Editing a minibinder against RecX

The target is the regulatory protein RecX from Oceanospirillaceae.

Target sequence: MLETLGEVKGAAVRLLARREHSRMELEQKIGARVAPELLAQALDALEAGGYLSDARFAAAYLRNKAAQGFGPMRIRGDMGRKGIGAELWQQSLEAEGIDWFEQARDLARRRFGAVTQEDRKHYAKCMRYLLGRGYNLDQARYALQQTDDE

Starting binder sequence: MRRRRRATREQRRRLREARLELAPLLPLMAINDTPEVQRAIRNQMARIREIKREAGYGWDDDDD

The two are predicted to dock like this:
Amino acid sequence: MLETLGEVKGAAVRLLARREHSRMELEQKIGARVAPELLAQALDALEAGGYLSDARFAAAYLRNKAAQGFGPMRIRGDMGRKGIGAELWQQSLEAEGIDWFEQARDLARRRFGAVTQEDRKHYAKCMRYLLGRGYNLDQARYALQQTDDE
Amino acid sequence: MRRRRRATREQRRRLREARLELAPLLPLMAINDTPEVQRAIRNQMARIREIKREAGYGWDDDDD
């Protein structure tokens, strides 16, 4: 269906105008409509022209998902499925500067309020929620701690 | 936590304007993707993304 370099570049740029995309995301969204060699040529040109950047995608994705309350283990896994490797993950962490311990704590306080370890079933439920959001055990324990200021 | 706000009439107008400014640049990119064309396209892309962010559009929301 898409047969020229200009057609493929145009389709990709219209997607990129909506938000950042990874190269792999564009391959998945457009690939059924275009020969693989032509798609690769178009995406290489878009990278060279500064329209497409996995680095910009990673930073934007991390920022967006962290704002939704997702933790680093889940976001990292999701980025991997979009073609983002360890180097760009680390770069996105440095660029965004997220304190995952405080992120988990803010989420827990908004979702559950004060949680006591004496209510073991409720504490376990809250812990499972945070682990499911992609926080690790240390972050989840910190999130459910009570402090003197509370 | 409240649901995402819907875009205002003014925000939707700004999005339409940015898209209208982007559309004619795509044929120019296809013919000759000069650094000037590249900057113009990237500027409009950034403008669209910023308006969507301010209006509370989600990561995959359409911006009709």

All structures and binding effects here are inferred by computation, and none has been measured.

In the Leu26Phe/Asp33Asn/Ile41Met mutant, predicted recognition of the target is far poorer than in the starting design, which remains the incumbent, or best design so far. The binder's Phe26 adds target Gly10 to its contacts with Val13 and Arg14, and Met41 still meets target Tyr51. Binder Asn33 keeps the hydrogen bond to that tyrosine but stops packing against it, while Ile48 leaves target Ala17. The larger ring may disturb how the helices sit, though no edit is isolated.

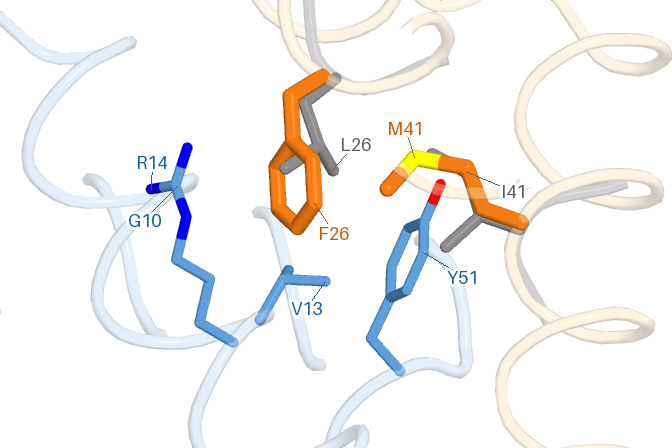
Leu26Phe and Ile41Met, with old side chains in gray and new ones in orange, beside target Gly10, Val13, Arg14 and Tyr51 in blue. Each close-up shows one of several predicted models, with close polar atoms joined by dashes; the description keeps to bonds found in a majority of the models.

With Met29Arg/Gln38Arg/Arg49Met, the binder is predicted to bind far less tightly, and it cannot be placed reliably on the target. The old contacts suggest why: a charge replaces Met29, which lies against target Lys9, Val13 and Tyr51, and methionine cannot reproduce binder Arg49's salt bridge to target Glu20.

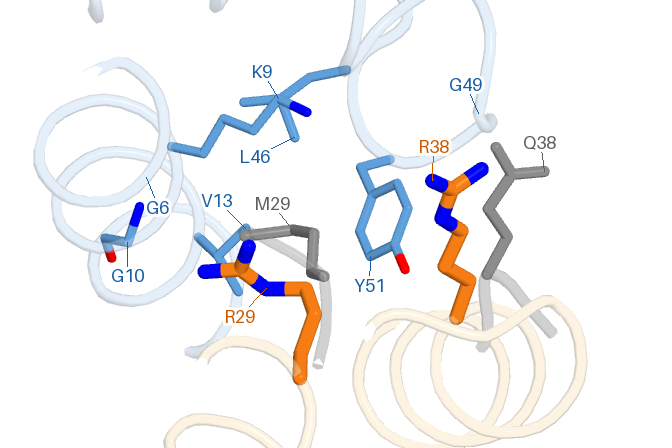
Met29Arg and Gln38Arg with target Lys9, Val13, Gly49 and Tyr51.

Computed against the incumbent, Glu17Arg/Gln38Arg/Lys52Ala comes out positive for binding, and all three edits carry forward. Binder Arg38 rests on target Gly49 and Tyr51 as the glutamine does, Arg17 has no lasting partner on RecX, and Ala52 gives up a hydrogen bond to the target's Arg18 backbone. These contacts do not explain the gain.

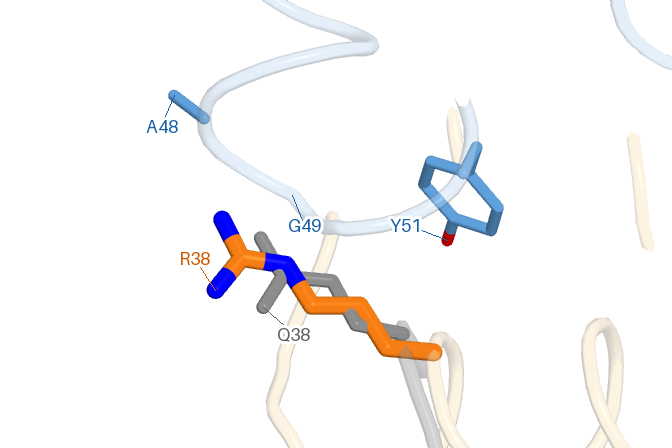
Gln38Arg with target Ala48, Gly49 and Tyr51.

Here's what Leu26Gln/Ile41Ser/Asp63Ala does to this binder: it sharply lowers predicted affinity. Gln26 only grazes target Gly10, Val13 and Arg14, where leucine packs, and Ser41 offers target Tyr51 a much smaller side chain. Binder position 63 has no stable contact either way. Losing hydrophobic surface at 26 and 41 is the likely cost.

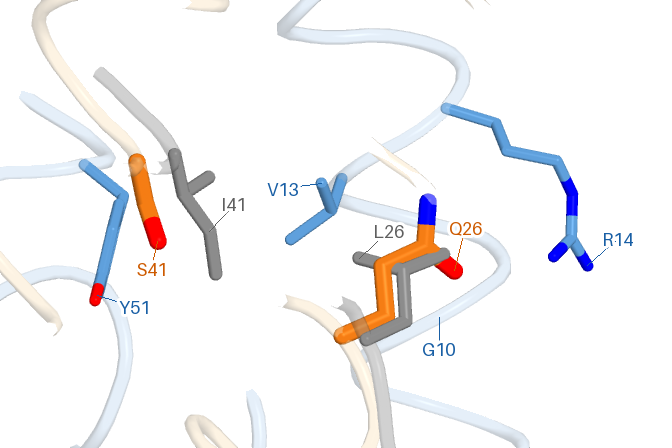
Leu26Gln and Ile41Ser with target Gly10, Val13, Arg14 and Tyr51.

If Asp33Glu/Arg42Leu/Asn43Asp is introduced, the predicted verdict is essentially no change, so the incumbent stays. Glu33 keeps hold of target Tyr51 and adds a salt bridge to target Lys9, while Leu42 removes a positive charge near target Arg56. Binder Asp43 has no steady partner, and Met29 loses target Tyr51, so gains and losses may cancel.

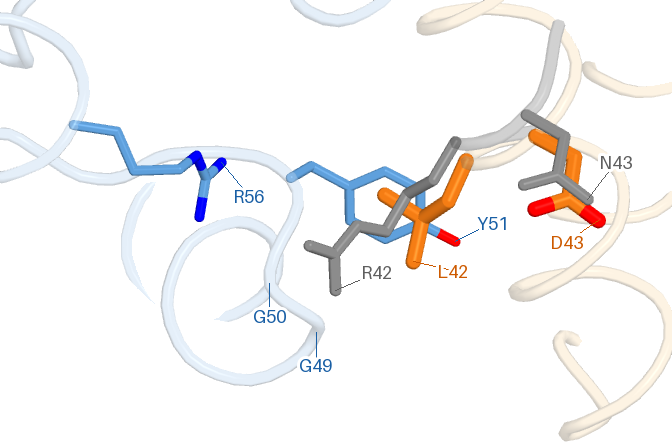
Arg42Leu and Asn43Asp with target Gly49, Gly50, Tyr51 and Arg56.

The mutant under evaluation is Met29Phe/Arg42Asn/Asp60Ser, and it is modelled as a far looser binder than the incumbent. Phe29 additionally reaches target Leu46 and Asn42 stays on target Tyr51, but binder Asp33 leaves that tyrosine for target Lys9. Ser60 loses a salt bridge to target Lys65. Either the rearrangement or the missing charge could outweigh the extra packing.

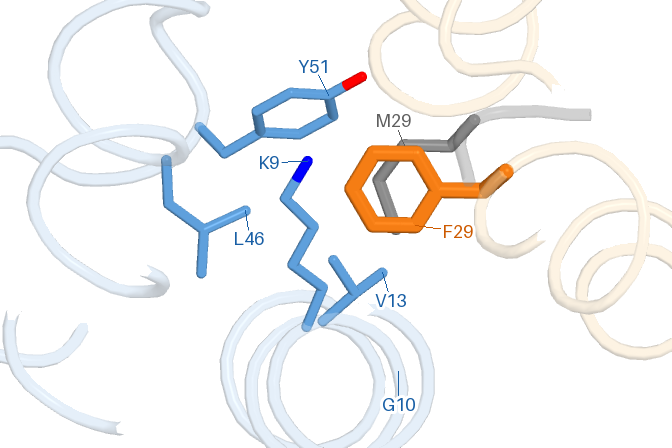
Met29Phe with target Lys9, Val13, Leu46 and Tyr51.

In the Arg19Lys/Asp33Glu/Asp62Glu mutant, predicted recognition is about equal to the incumbent's, and the edits are not kept. Binder Lys19 avoids the arginine's close approach to target Arg18, Glu33 again bridges to target Lys9, and Glu62 only brushes target Arg18, as aspartate does. Every charge is conserved, and the added bridge seems to buy little.

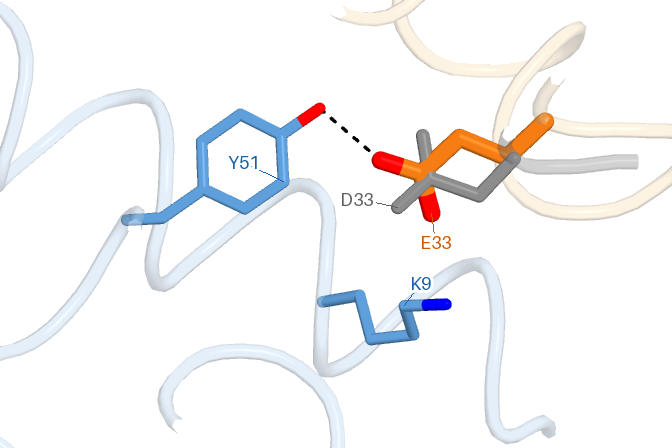
Asp33Glu with target Lys9 and Tyr51.

With Leu26Trp/Arg49Gly/Asp63Leu, the binder is expected to bind far less tightly, and no trustworthy complex emerges. Tryptophan may be too bulky for leucine's place against the target helix. Glycine also removes the side chain that bonds to target Glu20 and the Leu16 backbone, and it tends to destabilize helices.

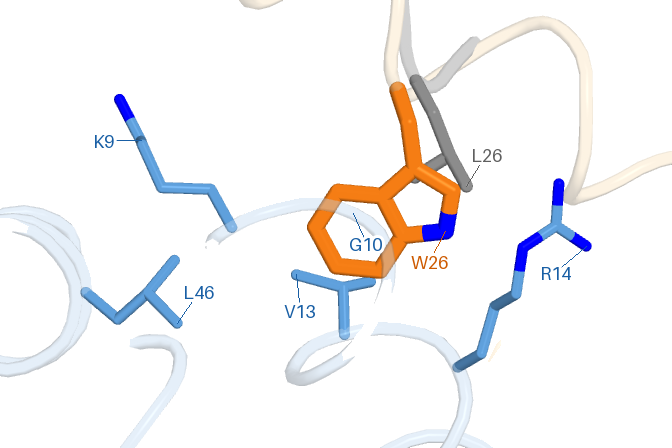
Leu26Trp laid onto the earlier design's pose, with target Gly10, Val13 and Arg14.

Computed against the incumbent, Leu22Tyr/Arg42Lys/Asp63Leu is negative for binding. Yet each new side chain gains something: Tyr22 hydrogen-bonds to the backbone of target Val13, Lys42 to that of target Gly49, and Leu63 leans on target Arg18. Binder Leu26 does lose target Arg14, which may matter, but the contacts explain this result poorly.

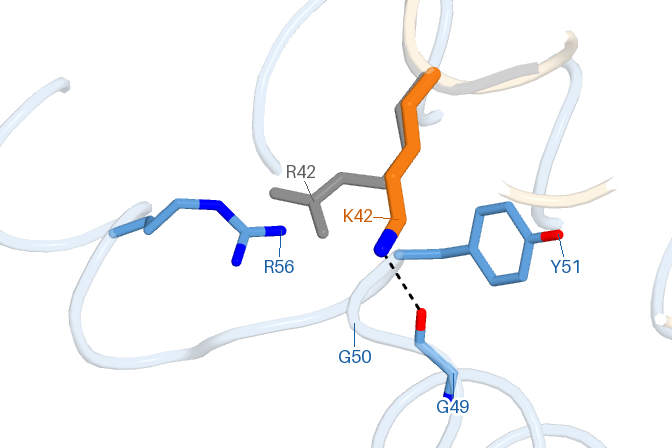
Arg42Lys with target Gly49, Gly50, Tyr51 and Arg56.

Here's what Leu26Phe/Ile41Lys/Arg42Tyr does: it greatly lowers predicted affinity, leaving the binding mode uncertain. In the incumbent, Ile41 and Arg42 both touch target Tyr51. Putting a charge at 41 and a ring at 42 could spoil that fit, and binder Phe26 is again a suspect.

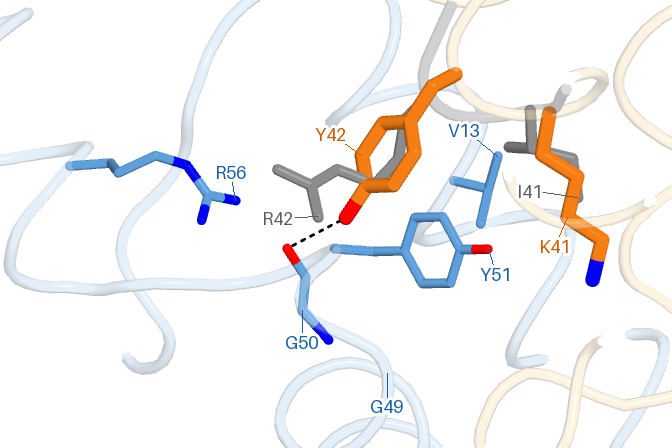
Arg42Tyr and Ile41Lys with target Val13, Gly50, Tyr51 and Arg56.

If Leu26Thr/Trp59Tyr/Asp63Thr is introduced, the computed verdict is severe impairment. Tyr59 retains tryptophan's partners, target Arg19, Phe57, Ala60, Tyr61 and Asn64, and binder Thr63 skims target Arg18. Binder Thr26 holds only target Val13, however, and Asp33 lets go of target Tyr51. That points toward position 26, although the smaller ring at 59 may also cost something.

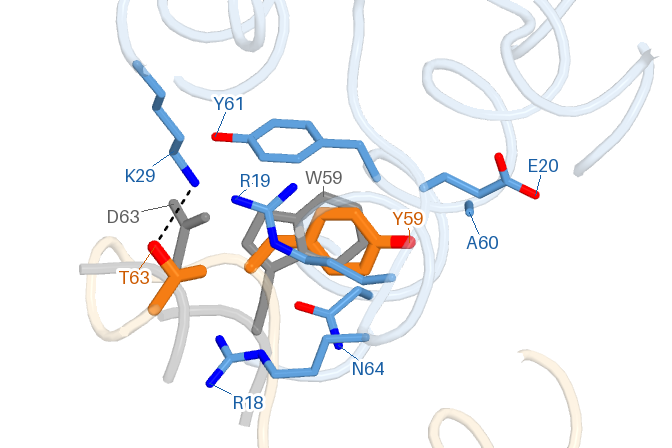
Trp59Tyr and Asp63Thr with target Arg18, Arg19, Ala60, Tyr61 and Asn64.

Under evaluation here is Leu22Asp/Asp60Leu/Asp63Glu, predicted to be a much looser binder than the incumbent. There is no dependable complex to inspect. Leu60 cannot keep the salt bridge to target Lys65, and Asp22 puts a charge near the hydrophobic target residues Val13 and Ala17, so either could contribute.

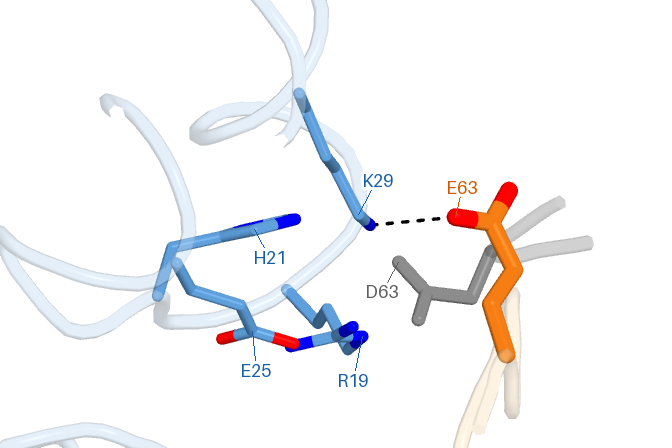
Asp63Glu with target Arg19, His21, Glu25 and Lys29.

In the Ile48Val/Trp59Glu/Asp62Pro mutant, modelled recognition is far poorer than in the incumbent, and the binder's placement is unresolved. Glutamate is probably a poor substitute for Trp59's broad ring against target Phe57, Ala60 and Tyr61. Shortening binder Ile48 over target Ala17 and stiffening the tail with proline may add to the damage.

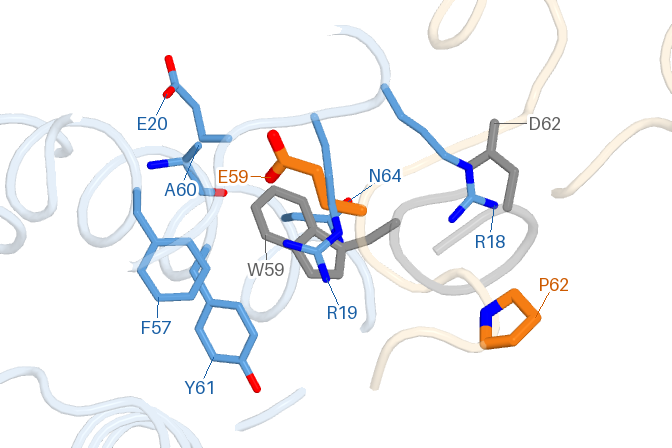
Trp59Glu and Asp62Pro with target Arg18, Arg19, Phe57 and Tyr61.

With Arg4Leu/Arg42Leu/Ala52Arg, the binder is predicted to bind more tightly, and this mutant becomes the incumbent. Arg52 lies against target Arg18 and hydrogen-bonds to its backbone, where alanine makes no lasting contact. Leu42 keeps target Tyr51 without placing a like charge near target Arg56, while Leu4 stays off the interface. Elsewhere, binder Arg38 bonds to the target's Gly49 backbone and Met45 gains target Val13, though Asp60 loses target Lys65. Since Arg42Leu also occurs in a neutral mutant, Arg52 is a tempting explanation, but it is not tested alone.

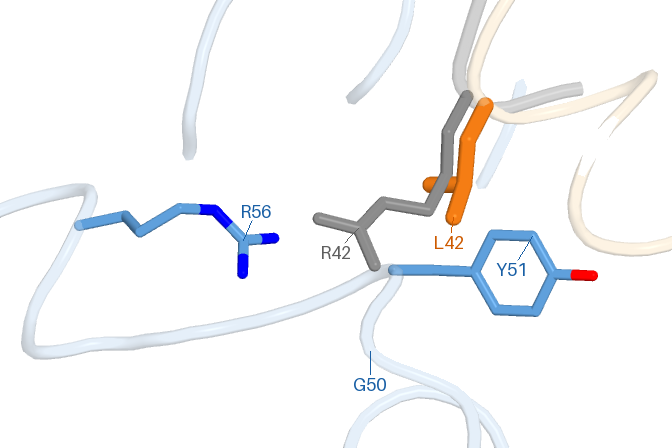
Arg42Leu with target Gly50, Tyr51 and Arg56.

Computed against this new incumbent, Arg38Leu/Leu42Ile/Arg52Lys is strongly negative for binding, with no credible docked arrangement. Leucine's side chain cannot make Arg38's hydrogen bond to target Gly49, beta-branched isoleucine may fit differently against target Tyr51, and lysine may cover target Arg18 less well. Their effects cannot be separated.

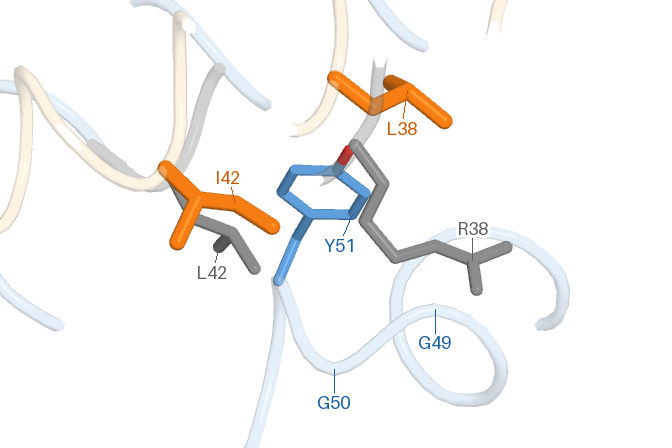
Arg38Leu and Leu42Ile with target Gly49, Gly50 and Tyr51.

Here's what Leu22Glu/Leu26Val/Asp62Ile does to predicted affinity: it lowers it steeply. Glu22 forms salt bridges with target Arg14 and Arg18, but binder Val26 loses almost all of leucine's packing, Ile62 drops the tail's bridge to target Arg18, and Asp33 leaves target Tyr51. The new charge pairs apparently cannot repay those losses.

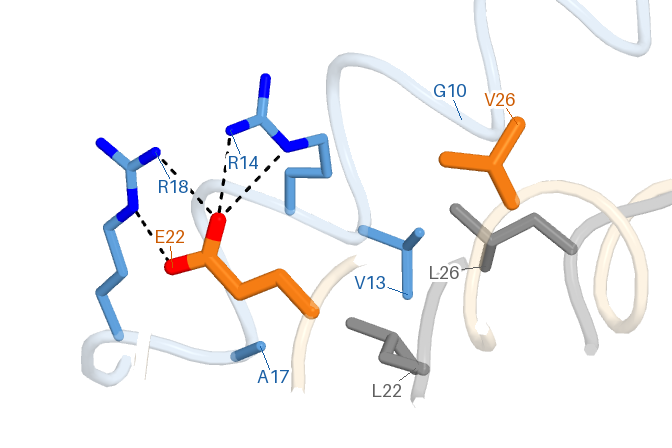
Leu26Val and Leu22Glu with target Gly10, Val13, Arg14 and Arg18.

If Asp33Leu/Arg38Asp/Trp59Arg is introduced, the expected verdict is a large impairment. Leu33 loses target Tyr51, which now hydrogen-bonds to binder Asp38. Arg59 abandons tryptophan's site and bonds through its backbone to target Gln68. The binder shifts, and its tail loses the salt bridges to target Arg18 and Arg19, plausibly because both ends of the interface are disturbed together.

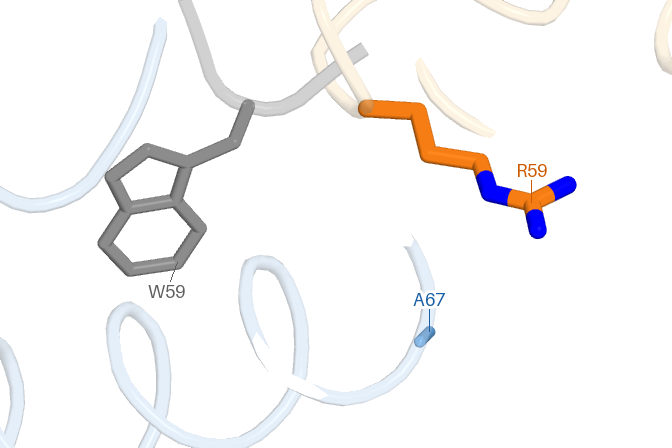
Trp59Arg with target Ala67, the old binder laid onto the new pose.

The mutant being evaluated is Ile41Leu/Arg49Leu/Asp62Thr, and it is computed to be a far looser binder than the incumbent. Leu41 still touches target Tyr51. Leu49 retains target Arg19 but loses the bonds to target Leu16 and Glu20, and Thr62 cannot form a salt bridge with target Arg18. This stretch of RecX seems to need polar partners as well as packing.

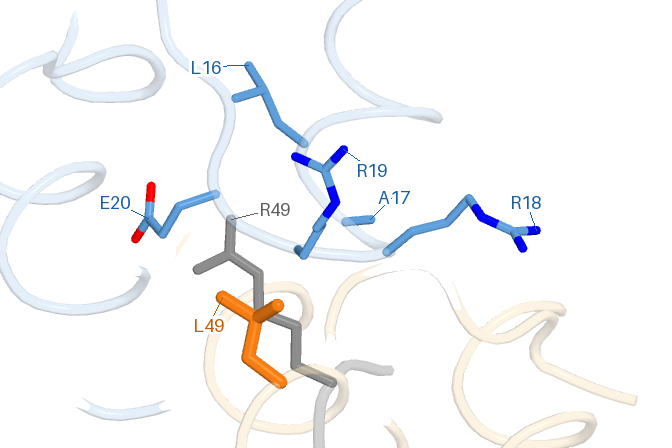
Arg49Leu with target Leu16, Arg19 and Glu20.

In the Asp33Leu/Leu42Phe/Trp59Lys mutant, predicted recognition is far poorer than in the incumbent. Phe42 spreads onto target Gly50, but Leu33 hardly reaches target Tyr51, and Lys59 keeps only target Asn64 from tryptophan's site. The tail's salt bridges also rearrange. A flexible, charged chain again looks like an inadequate replacement for the ring, though Asp33Leu may share the blame.

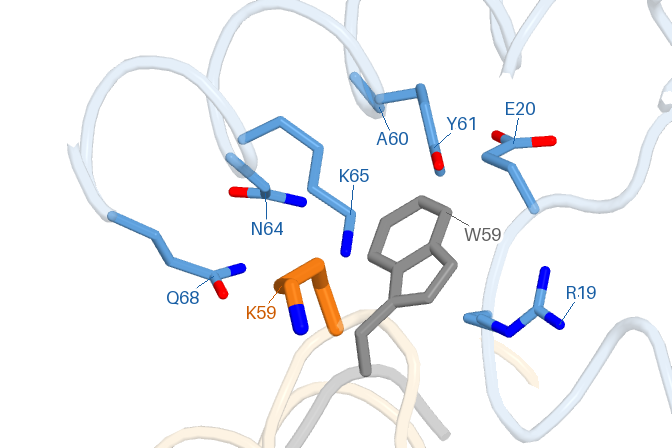
Trp59Lys with target Arg19, Ala60, Tyr61 and Asn64.

The best design overall is the starting binder with Arg4Leu/Glu17Arg/Gln38Arg/Arg42Leu/Lys52Arg. It is predicted to bind far better than the start, and its interface is modelled with confidence.

Final binder sequence: MRRLRRATREQRRRLRRARLELAPLLPLMAINDTPEVRRAILNQMARIREIRREAGYGWDDDDD

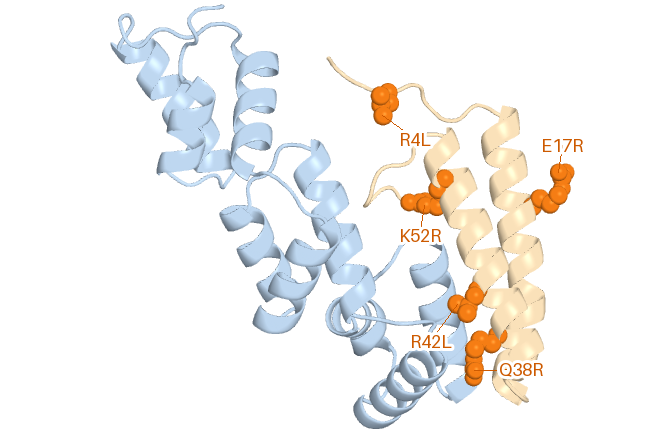
The final complex, with the target in pale blue, the binder in pale orange and side chains that differ from the start as orange spheres.

So what does RecX want from a binder? Every mutant carries several edits, so preferences at single positions are inferences. Along the target helix from Lys9 to Ala17, the predictions favor moderately sized hydrophobic side chains: binder Leu26, Met29, Met45 and Ile48. Leucine looks especially important at 26, where every mutant with a larger, smaller or more polar residue fares far worse.

Around target Tyr51, they favor binder Ile41 and Leu42 for packing, an acidic hydrogen-bond partner at 33 (aspartate or glutamate), and Arg38 reaching the target's Gly49 backbone. Along target Leu16 to Glu20, they favor long, basic side chains, with binder Arg49 and Arg52 bonding to the backbone and Arg49 pairing with target Glu20. In the binder's tail, they favor Trp59 against target Phe57, Ala60 and Tyr61, with binder Asp60 and Asp62 facing target Arg19 and Arg18.

The predictions argue against putting charges at binder positions 22, 29, 41 or 59, replacing Arg49 with a nonpolar residue, or stripping the acids from 33, 60 and 62. They give no encouragement to buying a new salt bridge or aromatic contact at the expense of the packing already in place.